The target was ribose-5-phosphate isomerase from a member of the Patescibacteria group, an enzyme that interconverts ribose 5-phosphate and ribulose 5-phosphate. The binder was a nanobody, numbered here sequentially along its chain.

Target sequence: MTIFIGADHRGFELKDQIIEYLQSKNIRTEDLGNYEYDPQDDNPIYAQKIAQAVLQNPDVYLGIVICGSGVGVSIAANRYKGIYCGVALNPDQVKSIREHDHINILSIAADYQSFDEVKKMIDIFIETPKNQQRKYLRRLKIIDQENTSVHPVRT

Starting nanobody: QVQLVESGGGLVQAGDSLRLSCAASGRTFSRHLDGWFRQALGKEREFVAVISSRKGYTYYTDSVKGRFTISRDNAKNTVYLQMNSLKPEDTAVYYCARAQPKYYGRFYRPDGYDYWGQGTQVTVSS

Predicted complex (target, then binder):
């Protein structure tokens, strides 16, 4: 198992804490940036790097992306087919979205989540197996289908 | 407890430079943030810059980027704010602060900091 991690300026301190935690658990961690302060750092760039890394071996690789809200990085990562990035409120929700939605990238909100909470969320993210029932796999296949048209709302 | 003492303020002309110092004493932490905030007359205290204790990560409010530099001297337990190309709108009381915040993404908020200095006045005339 290898975890790829990235953060913008809001998350650089939390990223450092998470890397130290994962190393203390003997989990291979690859930091894909930002490595130093960048006044023009854009969180979609780091989310895209993480998404591309996870897709190199999606059965073995996981990602963690960090920004202030957790939302911008999740939007950017989810533009990649085969990426399922989840923003979670708490550890119980991480368990559910890992099992049922097969999240392979966990999004962390540095403005709203403490390191103590994040440790619990990461543990569950790593330890929870995906539920391989056909209904969940079918739903992911629907999500991954390209959609090039907008349909009228029907009542 | 932590004691923070600012120095280096004064009256200067637009375009001048000043270096503020913040000497820290008392309790030490393995991981913390050091920040500079400022308060102009009639305004709320606003974020200027932050530096992390472990990796030295820095961040600046937009109005000072490229002009101000925050740094630390670990041997002296002192934080600095080098202020170049000063403008009249930089006039304020400057405060240093230290924290182990619960939410590190909120480093720009004054309410996230546990320890404050007394402030040093910086006045920039046109």
């Amino acid at each position: 198992m290898t975890i790829f991690i990235g953060a913008d300026h809001r998350g650089f301190e939390l990223k450092d804490q998470i890397i130290e935690y994962l190393q203390s658990k003997n989990i291979r961690t690859e930091d894909l940036g930002n490595y130093e302060y960048d006044p023009q750092d854009d969180n979609p760039i780091y989310a895209q790097k993480i998404a591309q890394a996870v897709l190199q071996n999606p059965d073995v690789y996981l990602g963690i992306v960090i920004c202030g809200s957790g939302v911008g990085v999740s939007i950017a990562a989810n533009r990649y087919k085969g990426i399922y990035c989840g923003v979670a409120l708490n550890p119980d929700q991480v368990k559910s979205i890992r099992e049922h939605d097969h999240i392979n990238i966990l999004s962390i909100a540095a403005d709203y989540q403490s390191f103590d909470e994040v440790k619990k969320m990461i543990d569950i993210f790593i330890e929870t197996p995906k539920n391989q029932q056909r209904k969940y796999l079918r739903r992911l296949k629907i999500i991954d289908q390209e959609n090039t048209s907008v349909h009228p709302v029907r009542t | 407890q932590v004691q923070l003492v600012e120095s280096g303020g004064g009256l200067v002309q637009a375009g001048d430079s000043l270096r503020l110092s913040c000497a820290a004493s008392g309790r030490t932490f393995s991981r913390h943030l050091d920040g500079w905030f400022r308060q102009a007359l009639g305004k709320e205290r606003e974020f200027v810059a932050v530096i992390s204790s472990r990796k030295g990560y820095t961040y600046y409010t937009d109005s000072v980027k490229g002009r101000f530099t925050i740094s630390r001297d670990n041997a002296k337990n002192t934080v600095y704010l080098q202020m170049n190309s000063l403008k009249p709108e930089d006039t304020a009381v400057y405060y240093c602060a230290r924290a182990q915040p619960k939410y590190y993404g909120r480093f720009y908020r004054p309410d996230g900091y546990d320890y404050w200095g007394q402030g040093t006045q910086v006045t920039v005339s046109s």

The target's site combined a helical face, carrying F12, E13, L14, D16, Q17, E20 and F115, with loops contributing H9, R10, Y37, P39 and A110 to S114. It therefore offered an acidic patch (E13, D16, E20), an aromatic area (F12, Y37) and a stretch of exposed loop backbone. In the starting model, the binder's R31, R54 and K55 faced the acids, its Y57 and Y59 lay near the aromatics, and its long CDR3 covered the A110–S114 loop. Structures and outcomes alike were computed, not measured: each effect was read from a predicted complex and its modelled interface.

### Design 1: G105K

G105 sat in the binder's CDR3, where its backbone hydrogen-bonded to the backbone of target A110. The mutation to lysine came out far behind in the prediction, and the starting design remained the current lead. K105 could not be placed reliably. Lysine still has a backbone, so the likelier problem was the bulk of a long side chain where glycine had none.

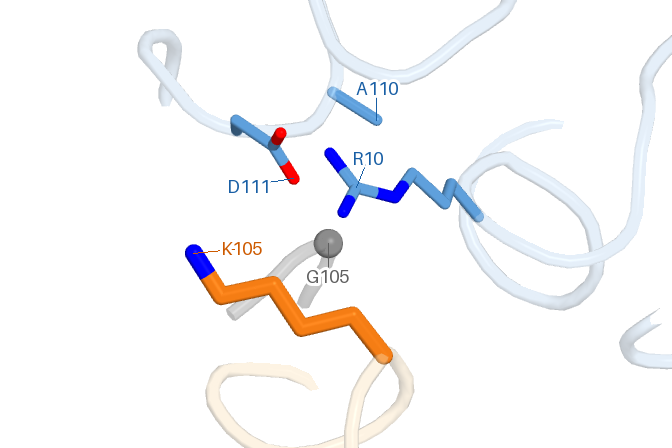
G105K in close-up, with the old side chain in gray, the new one in orange and target residues R10, A110 and D111 in blue. Throughout, dashed lines are the polar contacts of just the one model drawn; the text counts only contacts that most of the models share.

### Design 2: R31P, Y59V, Y108M

Three binder residues changed together. R31 in CDR1 formed salt bridges with target E13, D16 and E20; Y59 in CDR2 lay against H9 and Y37; Y108 in CDR3 covered R10. The calculation strongly disfavored the set, leaving the lead unchanged. None of the new residues had a dependable position. Loss of the positive charge at 31 probably contributed, but the three effects could not be separated.

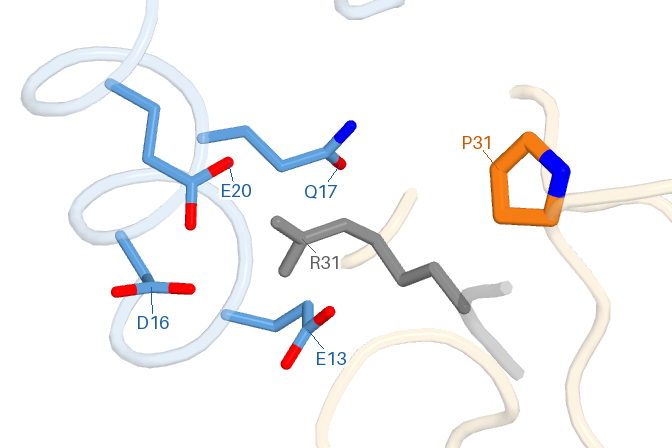
R31P beside target residues E13, D16, Q17 and E20.

### Design 3: Y103F, R106Y, Y108F

All three mutations fell in CDR3. Y103 contacted target residues D111 to S114, R106 used its side chain to hydrogen-bond to the backbone of D111, and Y108 rested on R10. Together, the replacements were predicted to impair binding severely, and the starting design stayed in the lead. The model gave no reliable new contacts. All three kept or gained an aromatic ring while losing polar groups, so aromaticity alone was apparently not enough.

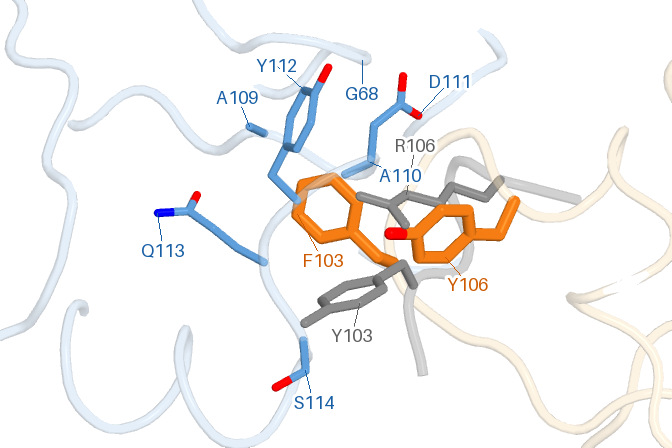
Y103F and R106Y laid onto the earlier pose, near target residues G68 and A109 to S114.

### Design 4: R106K

Here R106 changed alone, putting at stake its side-chain hydrogen bond to the backbone of target D111 and its contact with that residue. Although lysine preserved the positive charge, the design fell far behind in the prediction and was not carried forward. The position of K106 was uncertain. Charge by itself seemingly could not replace arginine's larger, flat hydrogen-bonding group.

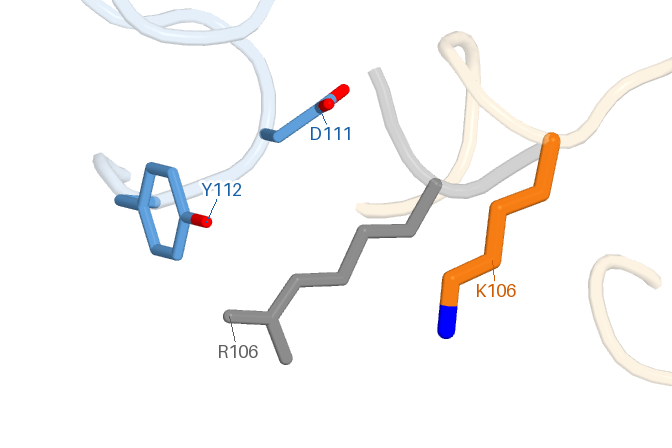
R106K beside target residues D111 and Y112.

### Design 5: Y104R

Y104, in CDR3, lay against target E13. Arginine offered a positive charge to that acid, yet the calculation disfavored the mutation by a wide margin, and the current lead held. R104 had no trustworthy placement. The contacts did not explain the loss; they showed only that a plausible charge pairing did not guarantee a favorable prediction.

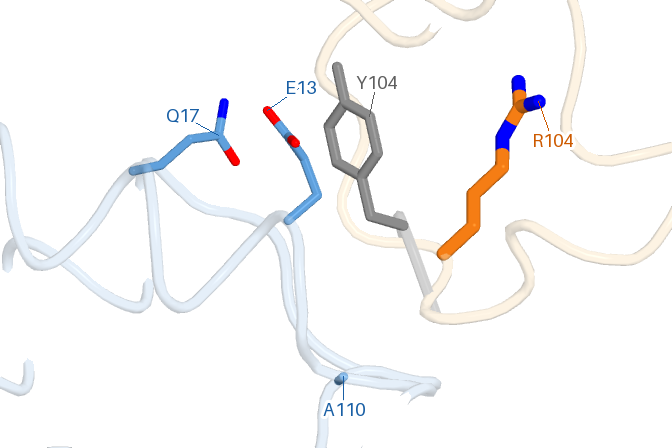
Y104R with target residues E13, Q17 and A110.

### Design 6: F107D

F107 in CDR3 covered target H9 and R10. Aspartate replaced its aromatic ring with a small, negatively charged group. Binding was predicted to be greatly impaired, so the starting design was retained. No firm contacts could be assigned to D107. The likely cost was the lost aromatic surface, which a possible attraction to R10 did not offset.

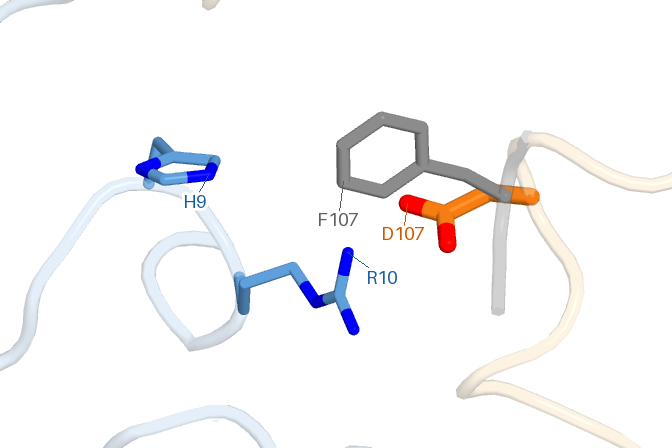
F107D laid onto the earlier pose, beside target residues H9 and R10.

### Design 7: Y59T, Y104A, F107Y

This design changed Y59, which lay against target H9 and Y37; Y104, which contacted E13; and F107, which covered H9 and R10. It came out ahead in the prediction and became the current lead. T59 made only light contact with H9, F12 and Y37, A104 still met E13, and Y107 touched F12 as well as H9 and R10. Tyrosine's retained aromatic ring may have helped at 107, but the gain belonged to the combination.

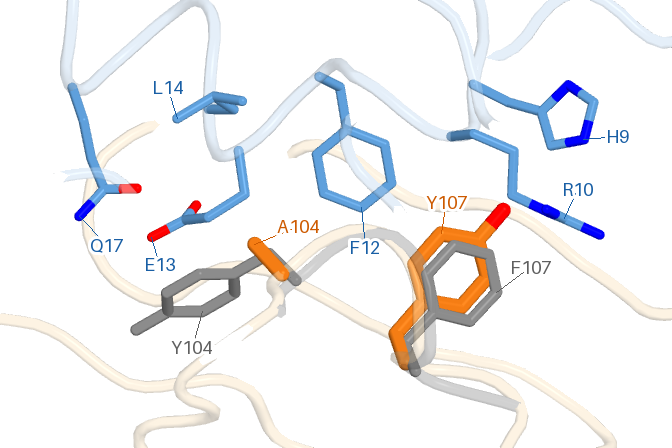
Y104A and F107Y among target residues H9, R10, F12, E13, L14 and Q17.

### Design 8: Y57W, T58R, Y103S

Starting from the new lead, two CDR2 mutations were joined by one in CDR3. Y57 contacted target F12 and Y35, T58 grazed Y37, and Y103 spanned D111 to S114. The combination was heavily disfavored by the calculation, and design 7 remained the lead. The mutated residues were not placed with confidence. Serine's loss of aromatic surface at 103 was one possible cause, though the trial did not isolate it.

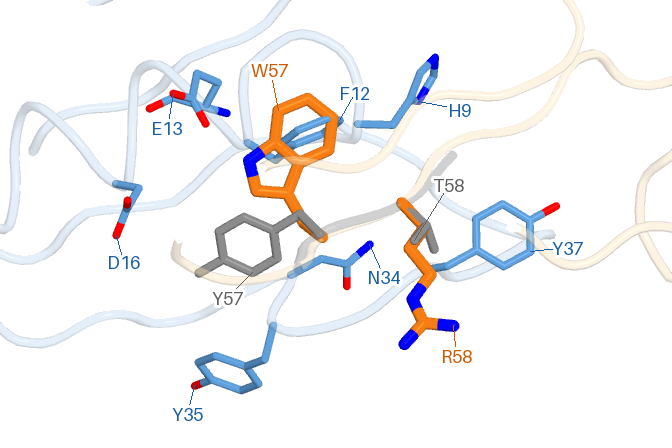
Y57W and T58R laid onto the earlier pose, near target residues H9, F12, E13, D16, N34, Y35 and Y37.

### Design 9: Y103R, A104N, Y108F

Three CDR3 residues changed: Y103, which contacted D111 to S114 of the target; A104, which met E13; and Y108, which lay on R10. The prediction put this design far behind, so the lead did not move. Its new contacts remained unresolved. Arginine at 103 gave up an aromatic ring, which may have mattered, but no single mutation could be held responsible.

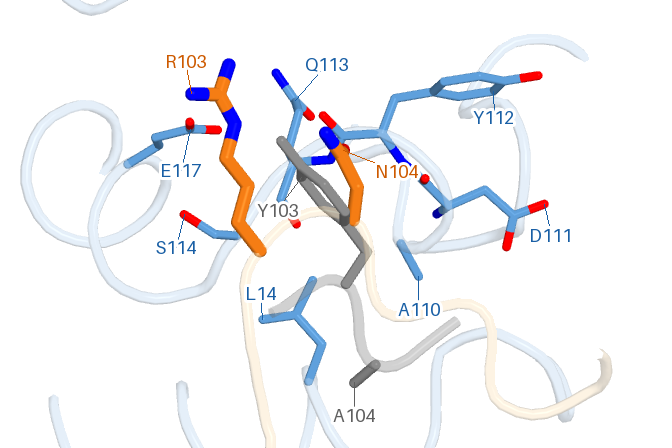
Y103R and A104N laid onto the earlier pose, with target residues L14, A110 to S114 and E117.

### Design 10: Y57W

Now Y57 changed alone, from a tyrosine touching target F12 and Y35 to a tryptophan. The mutation was predicted to improve binding, and the design became the current lead. W57 contacted F12 and Y37 and hydrogen-bonded to E13. Elsewhere, binder K55 reached F12, the backbone of P101 hydrogen-bonded to Q17, and the backbone of K102 paired with that of F115. Some contacts by R31, Y60 and Y103 were lost. Tryptophan's larger aromatic surface, with a polar NH group, plausibly suited this mixed patch. The result also indicated that Y57W alone did not account for the failure of design 8.

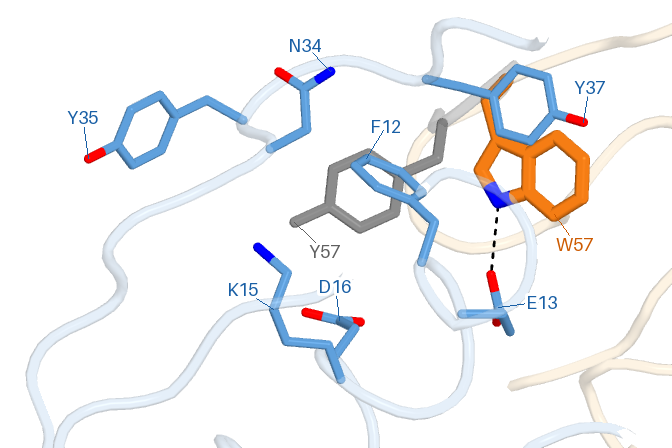
Y57W beside target residues F12, E13, K15, D16, N34, Y35 and Y37.

### Design 11: R31Y, W57Y, P101E

R31 bridged target E13, D16 and E20; W57 touched F12 and Y37 and hydrogen-bonded to E13; the backbone of P101 hydrogen-bonded to Q17. Changing all three was predicted to impair binding severely, and design 10 stayed in the lead. The replacements had no reliable pose. W57Y merely restored the previous lead's residue, so the size of the drop pointed to R31Y, P101E or their combination. Loss of positive charge at 31 was a reasonable suspect.

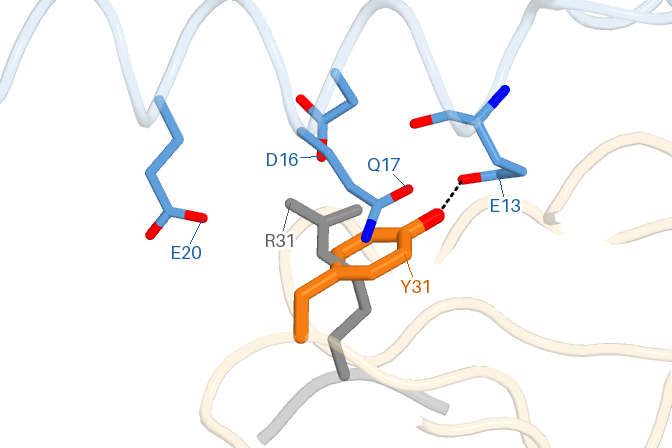
R31Y beside target residues E13, D16, Q17 and E20.

### Design 12: R54N, G105K, R106K

R54 in CDR2 formed a salt bridge with target E20, G105 paired through its backbone with A110, and R106 held the backbone of D111. This triple mutant finished far behind in the prediction and was set aside. Its altered residues could not be placed securely. The result agreed with the separate failures of G105K and R106K on the starting design, while the effect of R54N remained unknown.

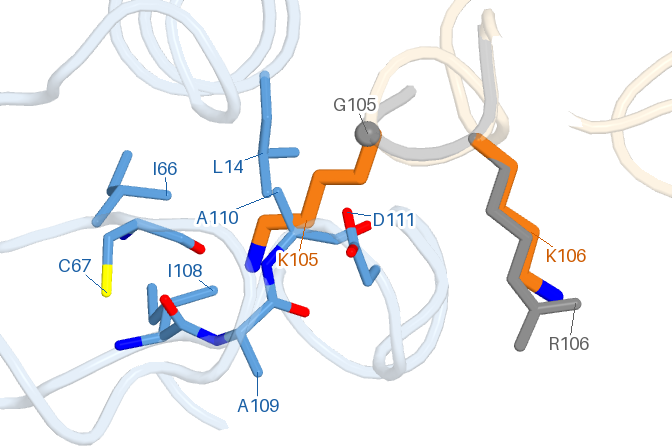
G105K and R106K laid onto the earlier pose, near target residues L14, I66, C67 and I108 to D111.

### Design 13: R106L

R106 still hydrogen-bonded through its side chain to the backbone of target D111. Leucine was strongly disfavored by the calculation, and the current lead was kept. L106 had no well-defined position. Its nonpolar side chain could not supply the lost hydrogen bond, a likely reason for the drop.

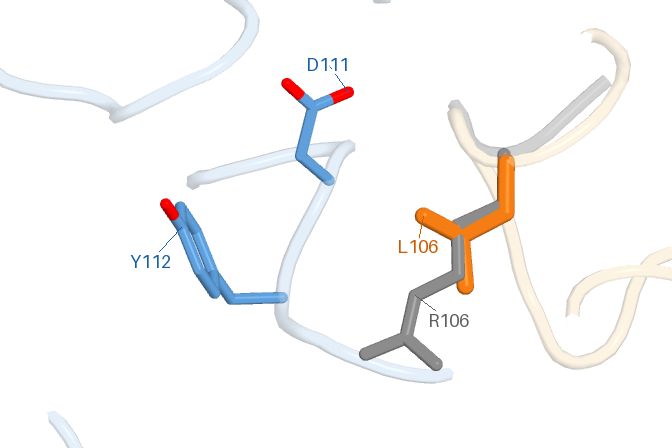
R106L beside target residues D111 and Y112.

### Design 14: K102V

K102, in CDR3, touched target S114 and paired through its backbone with F115. Valine came out behind in the prediction, plainly but without the collapse seen in other designs, and the lead was unchanged. V102 kept both contacts, so they did not explain the decline.

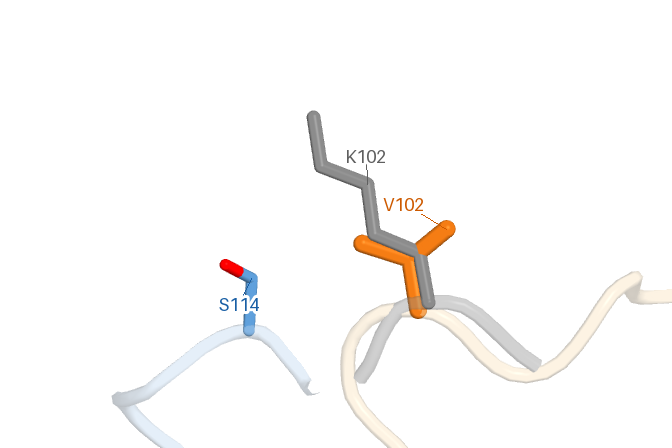
K102V beside target residue S114.

### Design 15: W57N

W57 contacted target F12 and Y37 and hydrogen-bonded to E13. Asparagine, smaller but still polar, was predicted to impair binding greatly; design 10 remained the lead. No dependable contacts were modelled for N57. Polarity alone probably could not compensate for the missing aromatic surface.

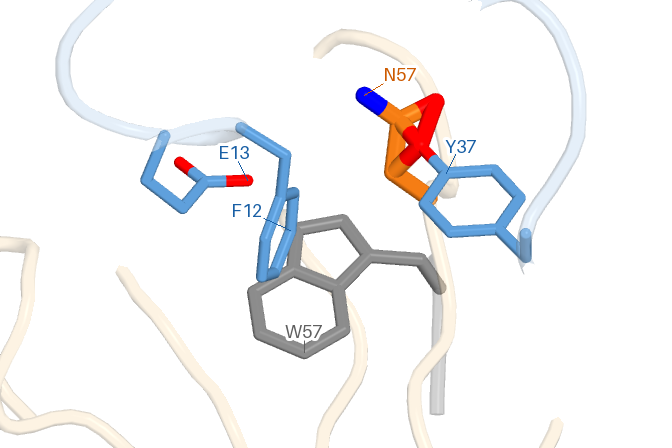
W57N with target residues F12, E13 and Y37.

### Design 16: Y103E, A104L, G105P

Three neighboring CDR3 residues changed. Y103 touched target Y112, Q113 and S114; A104 met E13 and L14; G105 paired through its backbone with A110. The calculation disfavored the set by a large margin, and it was not adopted. The new side chains were not confidently positioned. Proline lacks the backbone NH of glycine and is more rigid, a possible but unisolated cause.

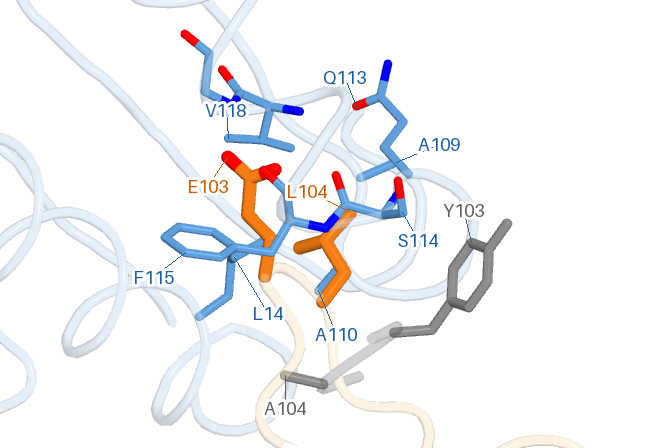
Y103E and A104L laid onto the earlier pose, near target residues L14, A109, A110, Q113 to F115, V118 and K119.

### Design 17: R31H, S52N, K102R

R31 formed salt bridges with target E13, D16 and E20, S52 only brushed E13, and K102 contacted S114 and F115. Together, their replacements fell far behind in the prediction, leaving design 10 as the lead. None settled into a trustworthy pose. Histidine is shorter than arginine and usually less charged, which may have weakened the acidic contacts, though the other mutations could also have contributed.

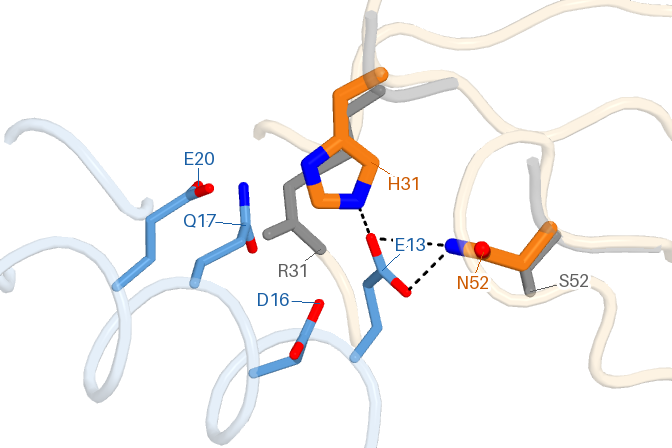
R31H and S52N beside target residues E13, D16, Q17 and E20.

### The final design

Design 10 was the best overall, with Y57W, Y59T, Y104A and F107Y relative to the start. Its computed interface was confident and ranked far ahead of the original.

Final nanobody: QVQLVESGGGLVQAGDSLRLSCAASGRTFSRHLDGWFRQALGKEREFVAVISSRKGWTTYTDSVKGRFTISRDNAKNTVYLQMNSLKPEDTAVYYCARAQPKYAGRYYRPDGYDYWGQGTQVTVSS

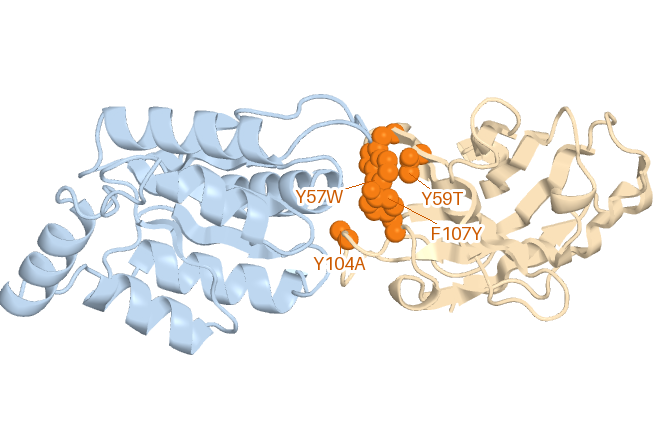
The final complex, with the target in pale blue, the binder in pale orange and the side chains that differ from the start as orange spheres.

### What this target wants from a binder

The predictions favored positive charge opposite the target's acidic helix, supplied by R31, R54 and K55. Every design replacing R31 failed, but always alongside other mutations, so that lesson is probable, not proven; R54 was likewise never tested alone. Near F12 and Y37, position 57 favored a large aromatic residue: tryptophan surpassed tyrosine, and asparagine failed.

In CDR3, R106 was the clearest requirement, since neither lysine nor leucine could replace it alone beside D111. G105 was best left as glycine next to A110: lysine failed alone, and proline failed in company. Position 107 favored an aromatic residue over aspartate, although tyrosine's advantage over phenylalanine was not isolated. At 104, alanine was accepted within a winning combination, while arginine failed alone and asparagine and leucine failed in groups. K102 was preferred to valine for reasons the contacts did not reveal. Tyrosines 103 and 108 were prudent to keep, though their replacements were tested only in combinations.

The predictions thus advised against removing the basic residues that face the acids, trimming the aromatic at 57, or crowding the G105–R106 turn. They also cautioned against judging a mutation by its companions: Y57W sat in a failed combination, yet was favored alone.